# Tuning a nanobody against a Saccharophagus degradans histidine kinase

A loop tyrosine was the most distinctive residue of this site, with the starting nanobody's framework and CDR3 gathered around it. The target was a histidine kinase from Saccharophagus degradans, possibly just one domain of it. All structures and binding changes here were computed predictions, not observations.

Target: MAIKGVIICKNEDSHLAAADIGWGEGIVVELSDSSDVKIGDTLSGLSRGYMVTPCYNETSQSVLTVTVLSGGLPMDAACEIVSNEFERIAS

Starting nanobody: QVQLQESGGGLVQAGGSLRLSCAASRSGLIHFFTNWYRQPPGMQRELVATILYRGRTYYADSVKGRFTISRDRARNTVYLQMNSLKPEDTGVYYCNALIRRRGRRRPRLYWGQGTQVTVSS

In silico complex, binder last:
Amino acid sequence: MAIKGVIICKNEDSHLAAADIGWGEGIVVELSDSSDVKIGDTLSGLSRGYMVTPCYNETSQSVLTVTVLSGGLPMDAACEIVSNEFERIAS
Amino acid sequence: QVQLQESGGGLVQAGGSLRLSCAASRSGLIHFFTNWYRQPPGMQRELVATILYRGRTYYADSVKGRFTISRDRARNTVYLQMNSLKPEDTGVYYCNALIRRRGRRRPRLYWGQGTQVTVSS
């Protein structure tokens, strides 16, 4: 079933974002380098599950493809995954 | 290449315990998260437990208080300790993890192949 989600957090280095899909639930997605998705944008055509799915950014009125990387998680967990600063690449 | 391998499944009587392992095949990995799923006979996979990079954990209501997810970073292994097992816990258990290799920008999602858990009454 297609669902809507609001982008709550994103990470430019990892290309991850978390979408609030309602009821305290979030999903983690990967955005393509070419997408212009901003925090606060509403995407439709999302799903729970591990898949590449075409979506519509209702805020910018544009199409995009996202990769869903998680099932439903608590929204704060989804944002923690996206927003964590990970260790630097070892030198 | 990165591979995940589950182990530790088996046949156990109700009330018993098992510990599952999800071992990554190499070092130099950053685990954004690791999940355990299970697939009961004739049903779709369901999320059982999650551990995040910084150690925060989440559990399905059906396993809270009985199951514990943990990580041994030195062994590149995530565990699922399953206590007070019930026949309803029977299924194939899978791990997956969102992992970035050091030196890469993008994380990738990896799945294990599954390990069978059978709980008899």
């Amino acid at each position: 079933m297609a669902i809507k989600g609001v982008i709550i957090c994103k990470n430019e280095d990892s290309h991850l974002a978390a979408a609030d899909i309602g009821w305290g639930e979030g999903i983690v997605v990967e955005l393509s380098d070419s997408s212009d998705v901003k925090i606060g944008d509403t995407l439709s055509g999302l799903s729970r599950g591990y898949m590449v799915t075409p979506c519509y950014n209702e805020t910018s009125q544009s199409v995009l493809t996202v990769t869903v990387l998680s099932g439903g998680l608590p929204m704060d967990a989804a944002c923690e995954i996206v927003s964590n600063e990970f260790e630097r690449i070892a030198s | 290449q990165v591979q995940l391998q589950e182990s530790g499944g088996g046949l156990v009587q109700a009330g018993g315990s098992l510990r599952l392992s999800c071992a990554a095949s190499r070092s130099g990995l950053i685990h954004f998260f690791t999940n355990w799923y299970r697939q009961p006979p004739g049903m779709q996979r369901e999320l059982v437990a999650t551990i995040l990079y910084r150690g925060r954990t989440y559990y399905a209501d059906s396993v809270k208080g009985r199951f514990t997810i943990s990580r041994d970073r030195a062994r590149n292994t995530v565990y699922l300790q399953m206590n007070s097992l019930k026949p309803e816990d029977t299924g194939v258990y899978y791990c997956n993890a969102l992992i970035r290799r050091r030196g890469r920008r993008r994380p990738r999602l990896y799945w294990g192949q599954g390990t069978q858990v059978t709980v008899s009454s």

Numbering runs sequentially along each chain, without an antibody scheme. All changes were in the binder.

## Trial 1: Y58F/G103T

Tyr58 in CDR2 lay against target Pro74 and Ala77, while Gly103 in CDR3 grazed target Ile89. The pair seemed to leave predicted affinity higher, and became the running best. Phe58 kept the same partners, suggesting that this nonpolar patch needed no hydroxyl. Thr103 reached target Ser91, and binder Arg102 gained a backbone hydrogen bond with target Ile89.

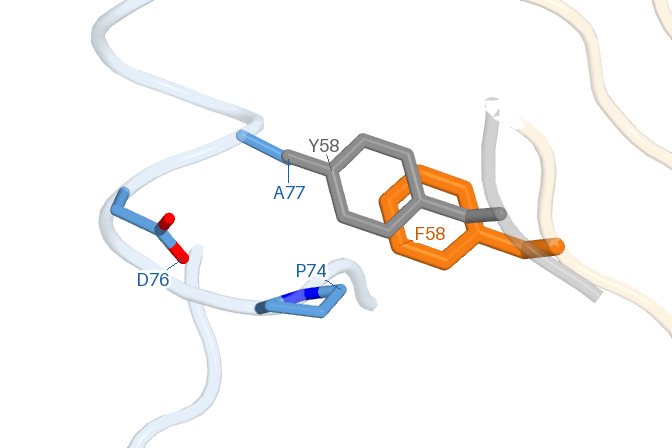
Y58F beside target Pro74, Asp76 and Ala77, with the old side chain gray, the new one orange and target residues blue. Dashes in these pictures mark polar contacts in a single prediction; only those that persist from model to model count as bonds in the text.

## Trial 2: I30F/F32T

In CDR1, Ile30 touched target Phe86, and Phe32 contacted target Leu16, Ile81 and Phe86. This variant was predicted to be a much weaker binder than the running best, and was dropped. Phe30 only brushed target Ile89, while Thr32 met target Ile81 and Asn84. Both positions had left target Phe86, probably sacrificing hydrophobic burial.

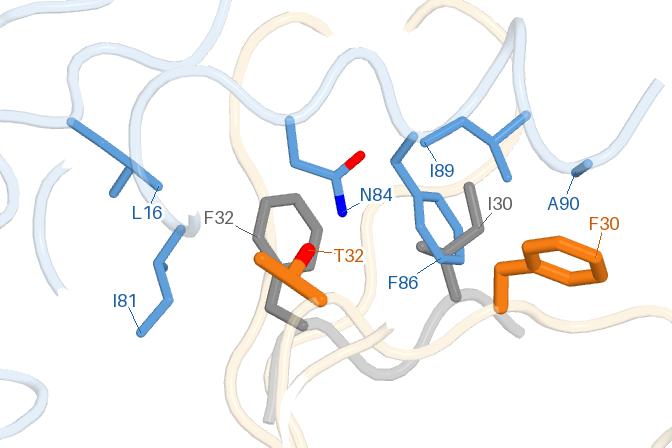
I30F/F32T with target Leu16, Ile81, Asn84, Phe86 and Ile89.

## Trial 3: I30F/R105D

Ile30 again started on target Phe86, and Arg105 in CDR3 skimmed target Asp13, Ser14, His15 and Arg88. The model said these changes weakened the interface, so neither was kept. Phe30 stayed on target Phe86, but Asp105 found no stable partner. The binder shifted and its Arg102 lost target Ile89, which may explain the decline.

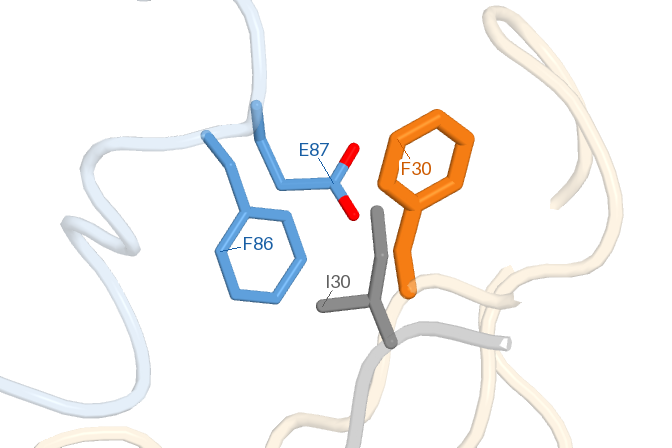
I30F near target Phe86 and Glu87.

## Trial 4: F33M/R105Y

Phe33 in CDR1 rested on target Ile81, and Arg105 had only glancing contacts. The binder bearing both changes outperformed the running best in the prediction and replaced it. Met33 reached target Ser70 and Leu73 as well as Ile81, perhaps because a flexible chain followed that surface better than a ring. Tyr105 lay against target Arg88 and hydrogen-bonded to it, so either change could have helped.

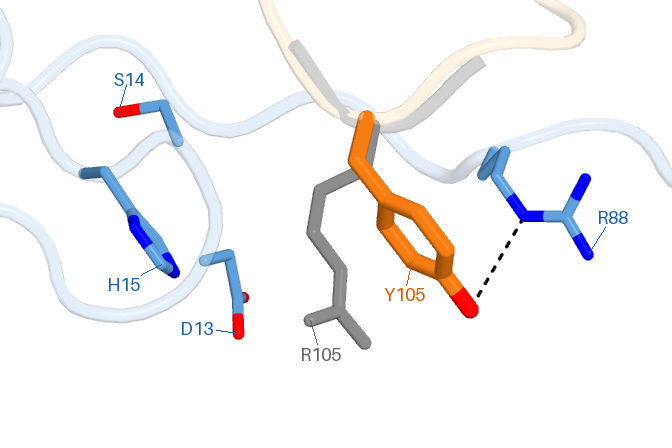
R105Y with target Asp13, Ser14, His15 and Arg88.

## Trial 5: R102Y/Y105T

Arg102 held target Ile89 through packing and a backbone hydrogen bond, while Tyr105 engaged target Arg88. With these changes, the modelled binder gripped far worse, and they were discarded. Tyr102 touched target Ser91 instead, and Thr105 had no lasting contact. CDR3 had apparently lost its hold on the target's Arg88–Ile89 stretch.

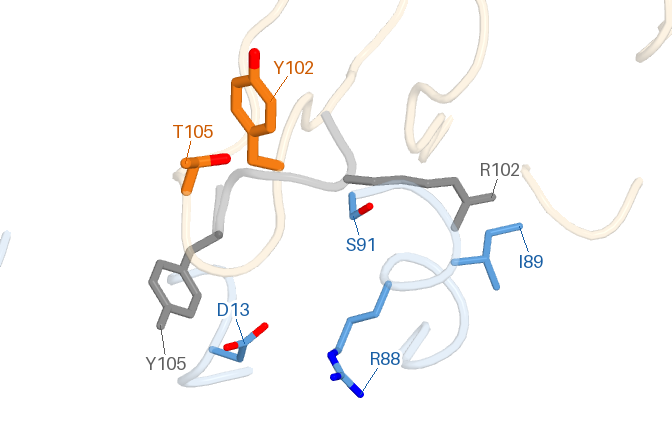
R102Y/Y105T with target Asp13, Arg88, Ile89 and Ser91.

## Trial 6: R102Q/Y105D

Arg102 and Tyr105 again began on target Ile89 and Arg88, respectively. Predicted binding suffered badly, and the running best stood. Neither new residue settled on the target, and, as in trial 5, binder Asn96 lost its hydrogen bond to target Tyr50. Loosening CDR3 may therefore have disturbed other parts of the interface.

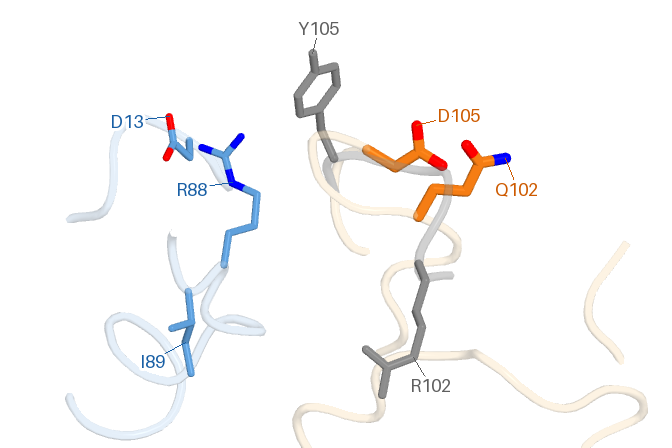
R102Q/Y105D with target Asp13, Arg88 and Ile89.

## Trial 7: M33Y/F58Y

Met33 spanned target Ser70, Leu73 and Ile81, while Phe58 covered target Pro74 and Ala77. The pair appeared to leave predicted affinity far lower and was rejected. Tyr58 kept the same partners. Tyr33 retained target Ile81 and hydrogen-bonded to the backbone of Leu69, but gave up Ser70 and Leu73. That again hinted that a rigid ring fitted less well here, though the reversal at 58 could also have mattered.

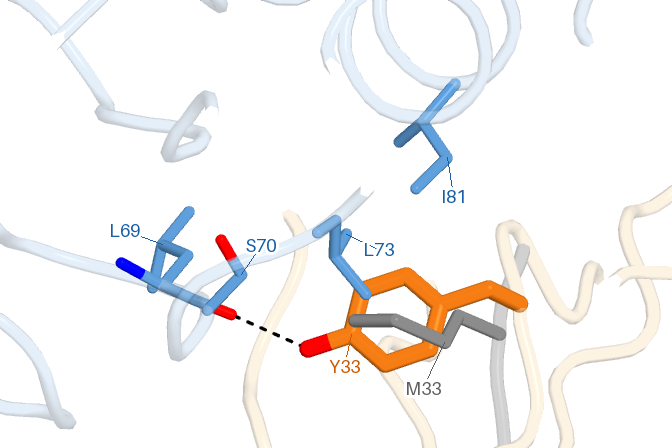
M33Y among target Leu69, Ser70, Leu73 and Ile81.

## Trial 8: Y105P/L109V

Tyr105 engaged target Arg88, and Leu109 in CDR3 leaned on target Tyr50. This variant was a stronger predicted binder than the running best and took its place. The backbone at Pro105 hydrogen-bonded to target Asn84, and Val109 touched both target Tyr50 and Leu69. Framework Tyr37 now met target Gly49 and bonded to Tyr50's backbone instead of its side chain. The smaller valine may have allowed closer seating, while proline may have steadied the loop.

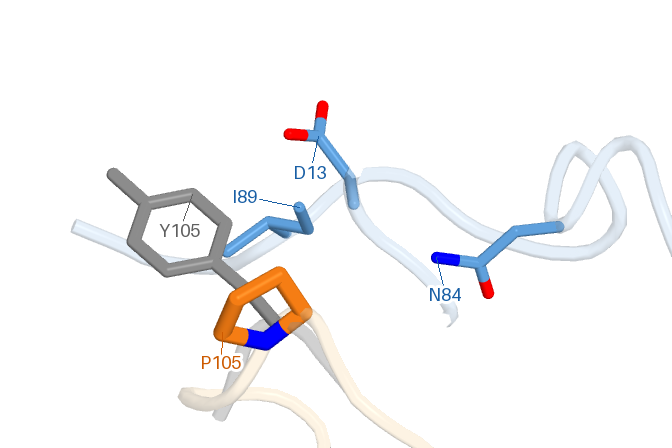
Y105P with target Asp13, Asn84 and Ile89, the old binder laid onto the new pose.

## Trial 9: R104L/V109I

Arg104 in CDR3 just reached target Ile89, and Val109 sat against target Tyr50 and Leu69. According to the model, the pair weakened the interface, so it was set aside. Leu104 merely grazed target Arg88, and Ile109 kept valine's partners. However, binder Tyr37 lost target Gly49 and binder Met33 lost target Leu69, consistent with extra bulk at 109 undoing the closer fit.

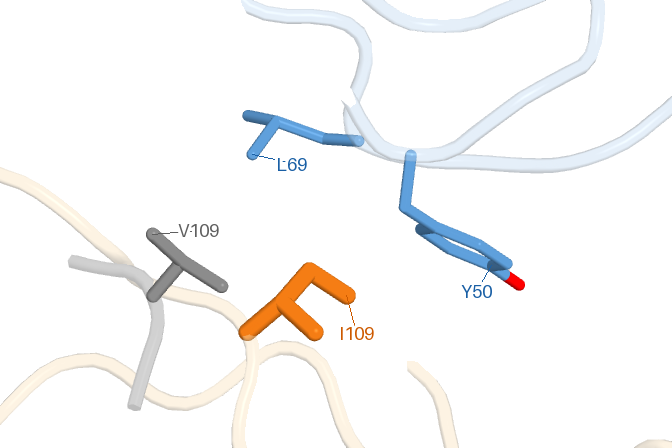
V109I beside target Tyr50 and Leu69.

## Trial 10: I30Y/R102D

By now Ile30 touched target Glu87, while Arg102 formed a salt bridge with Glu87 and a backbone hydrogen bond with target Ala90. The binder bearing these changes was predicted to underperform the running best and went no further. The pose moved, with Tyr30 meeting target Phe86 and Arg88, and Asp102 scarcely reaching Arg88. Reversing the charge beside a glutamate was a plausible cause.

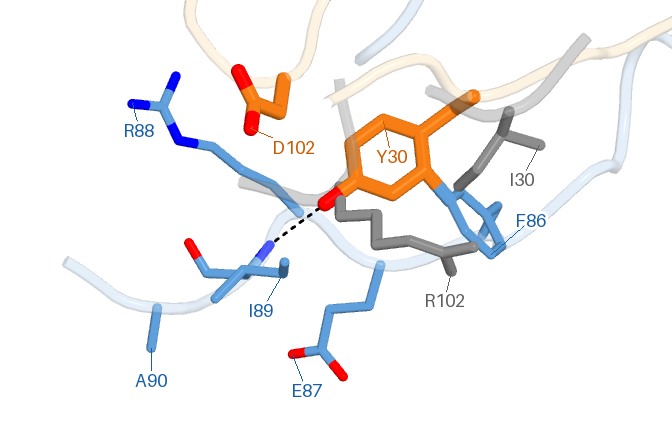
I30Y/R102D with target Phe86, Glu87, Arg88 and Ala90.

## Trial 11: I30K/F32L

Ile30 rested on target Glu87, and Phe32 on target Asn84 and Phe86. With this pair, the binder's computed grip was worse, and neither change stayed. Lys30 hydrogen-bonded to target Asn84, while Leu32 kept Asn84 but lost Phe86. As in trial 2, removing the ring at 32 may have cost useful aromatic packing.

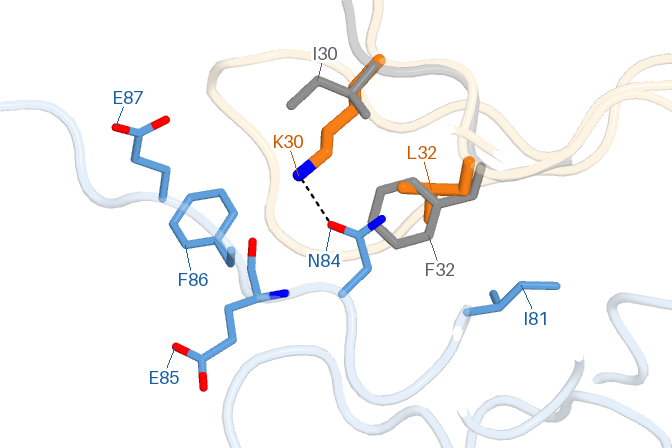
I30K/F32L with target Ile81, Asn84, Phe86 and Glu87.

## Trial 12: L52F/P105L

Leu52 in CDR2 contacted target Leu73, and Pro105's backbone bonded to target Asn84. Predicted binding suffered severely, and the pair was abandoned. The model could not place this binder reliably, so no contacts explained the result. Crowding by the larger Phe52 was only a guess.

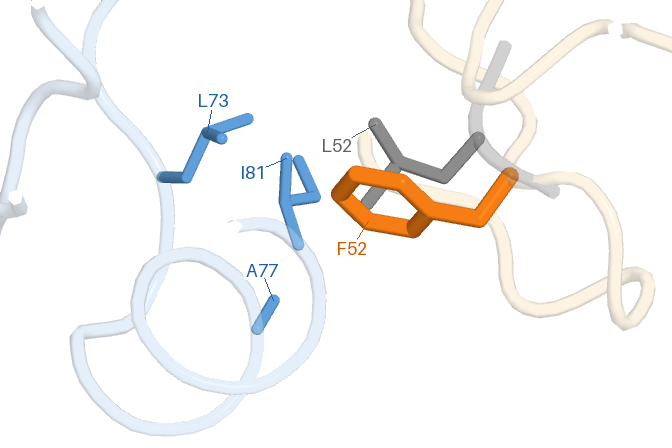
L52F near target Leu73, Ala77 and Ile81.

## Trial 13: R56K/R106K

Arg56 in CDR2 touched target Pro74 and paired with Asp76. Arg106 in CDR3 hydrogen-bonded to target His15 and formed salt bridges with Glu30 and Asp33. The swaps seemed to leave modelled affinity much lower and were not retained. Lys56 hardly reached target Asp76. Lys106 kept the bridge to target Glu30 but lost the Asp33 bridge and His15 hydrogen bond. Charge alone apparently could not replace arginine's reach and broad hydrogen-bonding group.

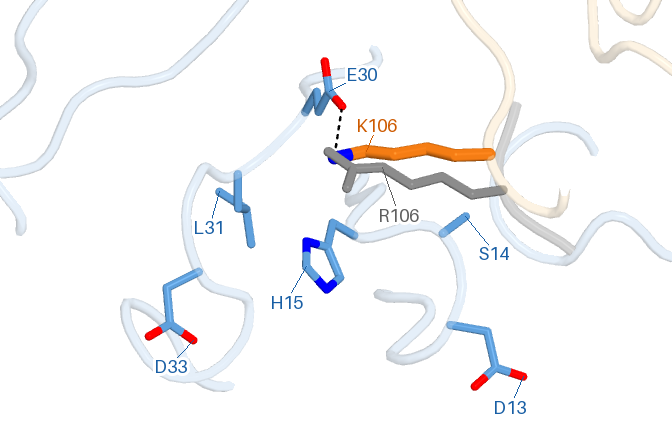
R106K with target Ser14, His15, Glu30 and Asp33.

## Trial 14: R101I/P105I

Arg101 in CDR3 had no consistent partner, and Pro105 bonded through its backbone to target Asn84. This variant was predicted to bind more strongly than the running best and succeeded it. Ile101 also stayed clear of the target, while Ile105 kept the backbone bond and added packing on target Asp13. Binder Arg100 switched from the backbone of target Glu87 to those of Asn84 and Phe86. Better loop seating may have outweighed binder Arg106 losing target Asp33.

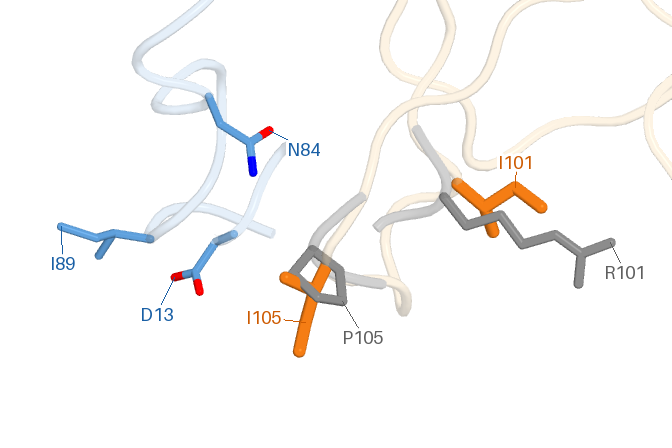
R101I/P105I with target Asp13, Asn84 and Ile89.

## Trial 15: R100Y/R106L

Arg100 hydrogen-bonded to target Asn84 and the backbone of Phe86, while Arg106 engaged target Ser14, His15 and Glu30. The model said the changes greatly weakened the interface, and both were dropped. Tyr100 simply lay against target Phe86, and Leu106 against target Ser14. Packing probably could not compensate for the lost hydrogen bonds and salt bridge.

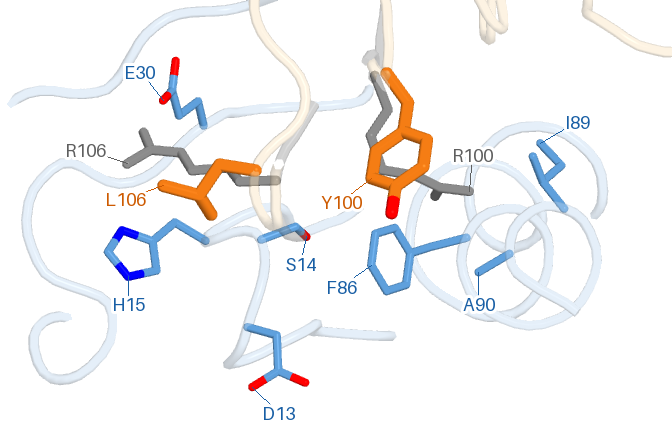
R100Y/R106L with target Ser14, His15, Glu30 and Phe86.

## Trial 16: Y53V/R106M

Tyr53 in CDR2 covered target Phe86 and hydrogen-bonded to Glu87, while Arg106 held target His15 and Glu30. The binder bearing this pair fell far short of the running best in the prediction and was not kept. The pose shifted, leaving Val53 on target Asn84 and Phe86, and Met106 on target Ser14, Leu16 and Glu30. Neither could replace the lost polar bonds, a likely reason for the drop.

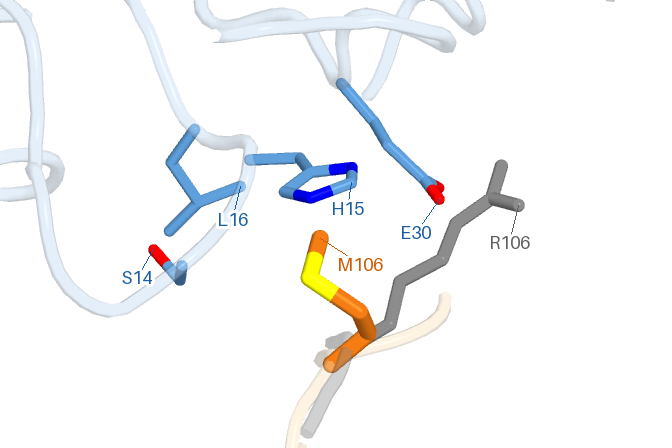
R106M with target Ser14, His15, Leu16 and Glu30, the old binder laid onto the new pose.

## What this target wanted

The best design came from trial 14 and carried F33M/Y58F/R101I/G103T/R105I/L109V. It was predicted to bind far better than the starting nanobody, with a confidently modelled interface.

Final nanobody: QVQLQESGGGLVQAGGSLRLSCAASRSGLIHFMTNWYRQPPGMQRELVATILYRGRTFYADSVKGRFTISRDRARNTVYLQMNSLKPEDTGVYYCNALIRIRTRIRPRVYWGQGTQVTVSS

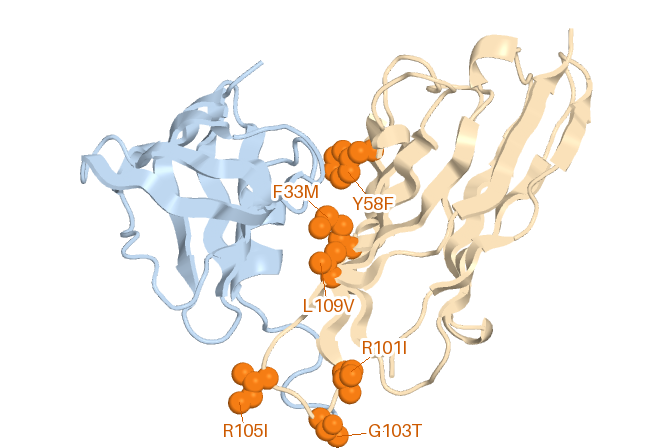
The final complex, with the target pale blue, the binder pale orange and side chains that differ from the start as orange spheres.

Because changes always came in pairs, the preferences at single positions remained inferences. The predictions favored flexible Met33 against target Leu69, Ser70 and Ile81, with Leu52 and Phe58 around target Leu73 and Pro74. Target Tyr50 suited compact Val109 alongside framework Tyr37 and Trp111, which were never varied. Target Phe86 and Glu87 suited aromatic Phe32 and Tyr53, with Ile30 beside them.

The polar contacts favored binder arginines: Arg100 at target Asn84 and Phe86, Arg102 at target Glu87, and Arg106 at target His15 and Glu30. Binder position 105 accepted varied side chains, ending with an isoleucine that touched target Asp13 and bonded through its backbone to Asn84.

The predictions argued against replacing those arginines or Arg56, even with lysine where it was tried. They also disfavored aspartate at 102 or 105, removing the rings at 32 or 53, and adding bulk at 30, 33, 52 or 109.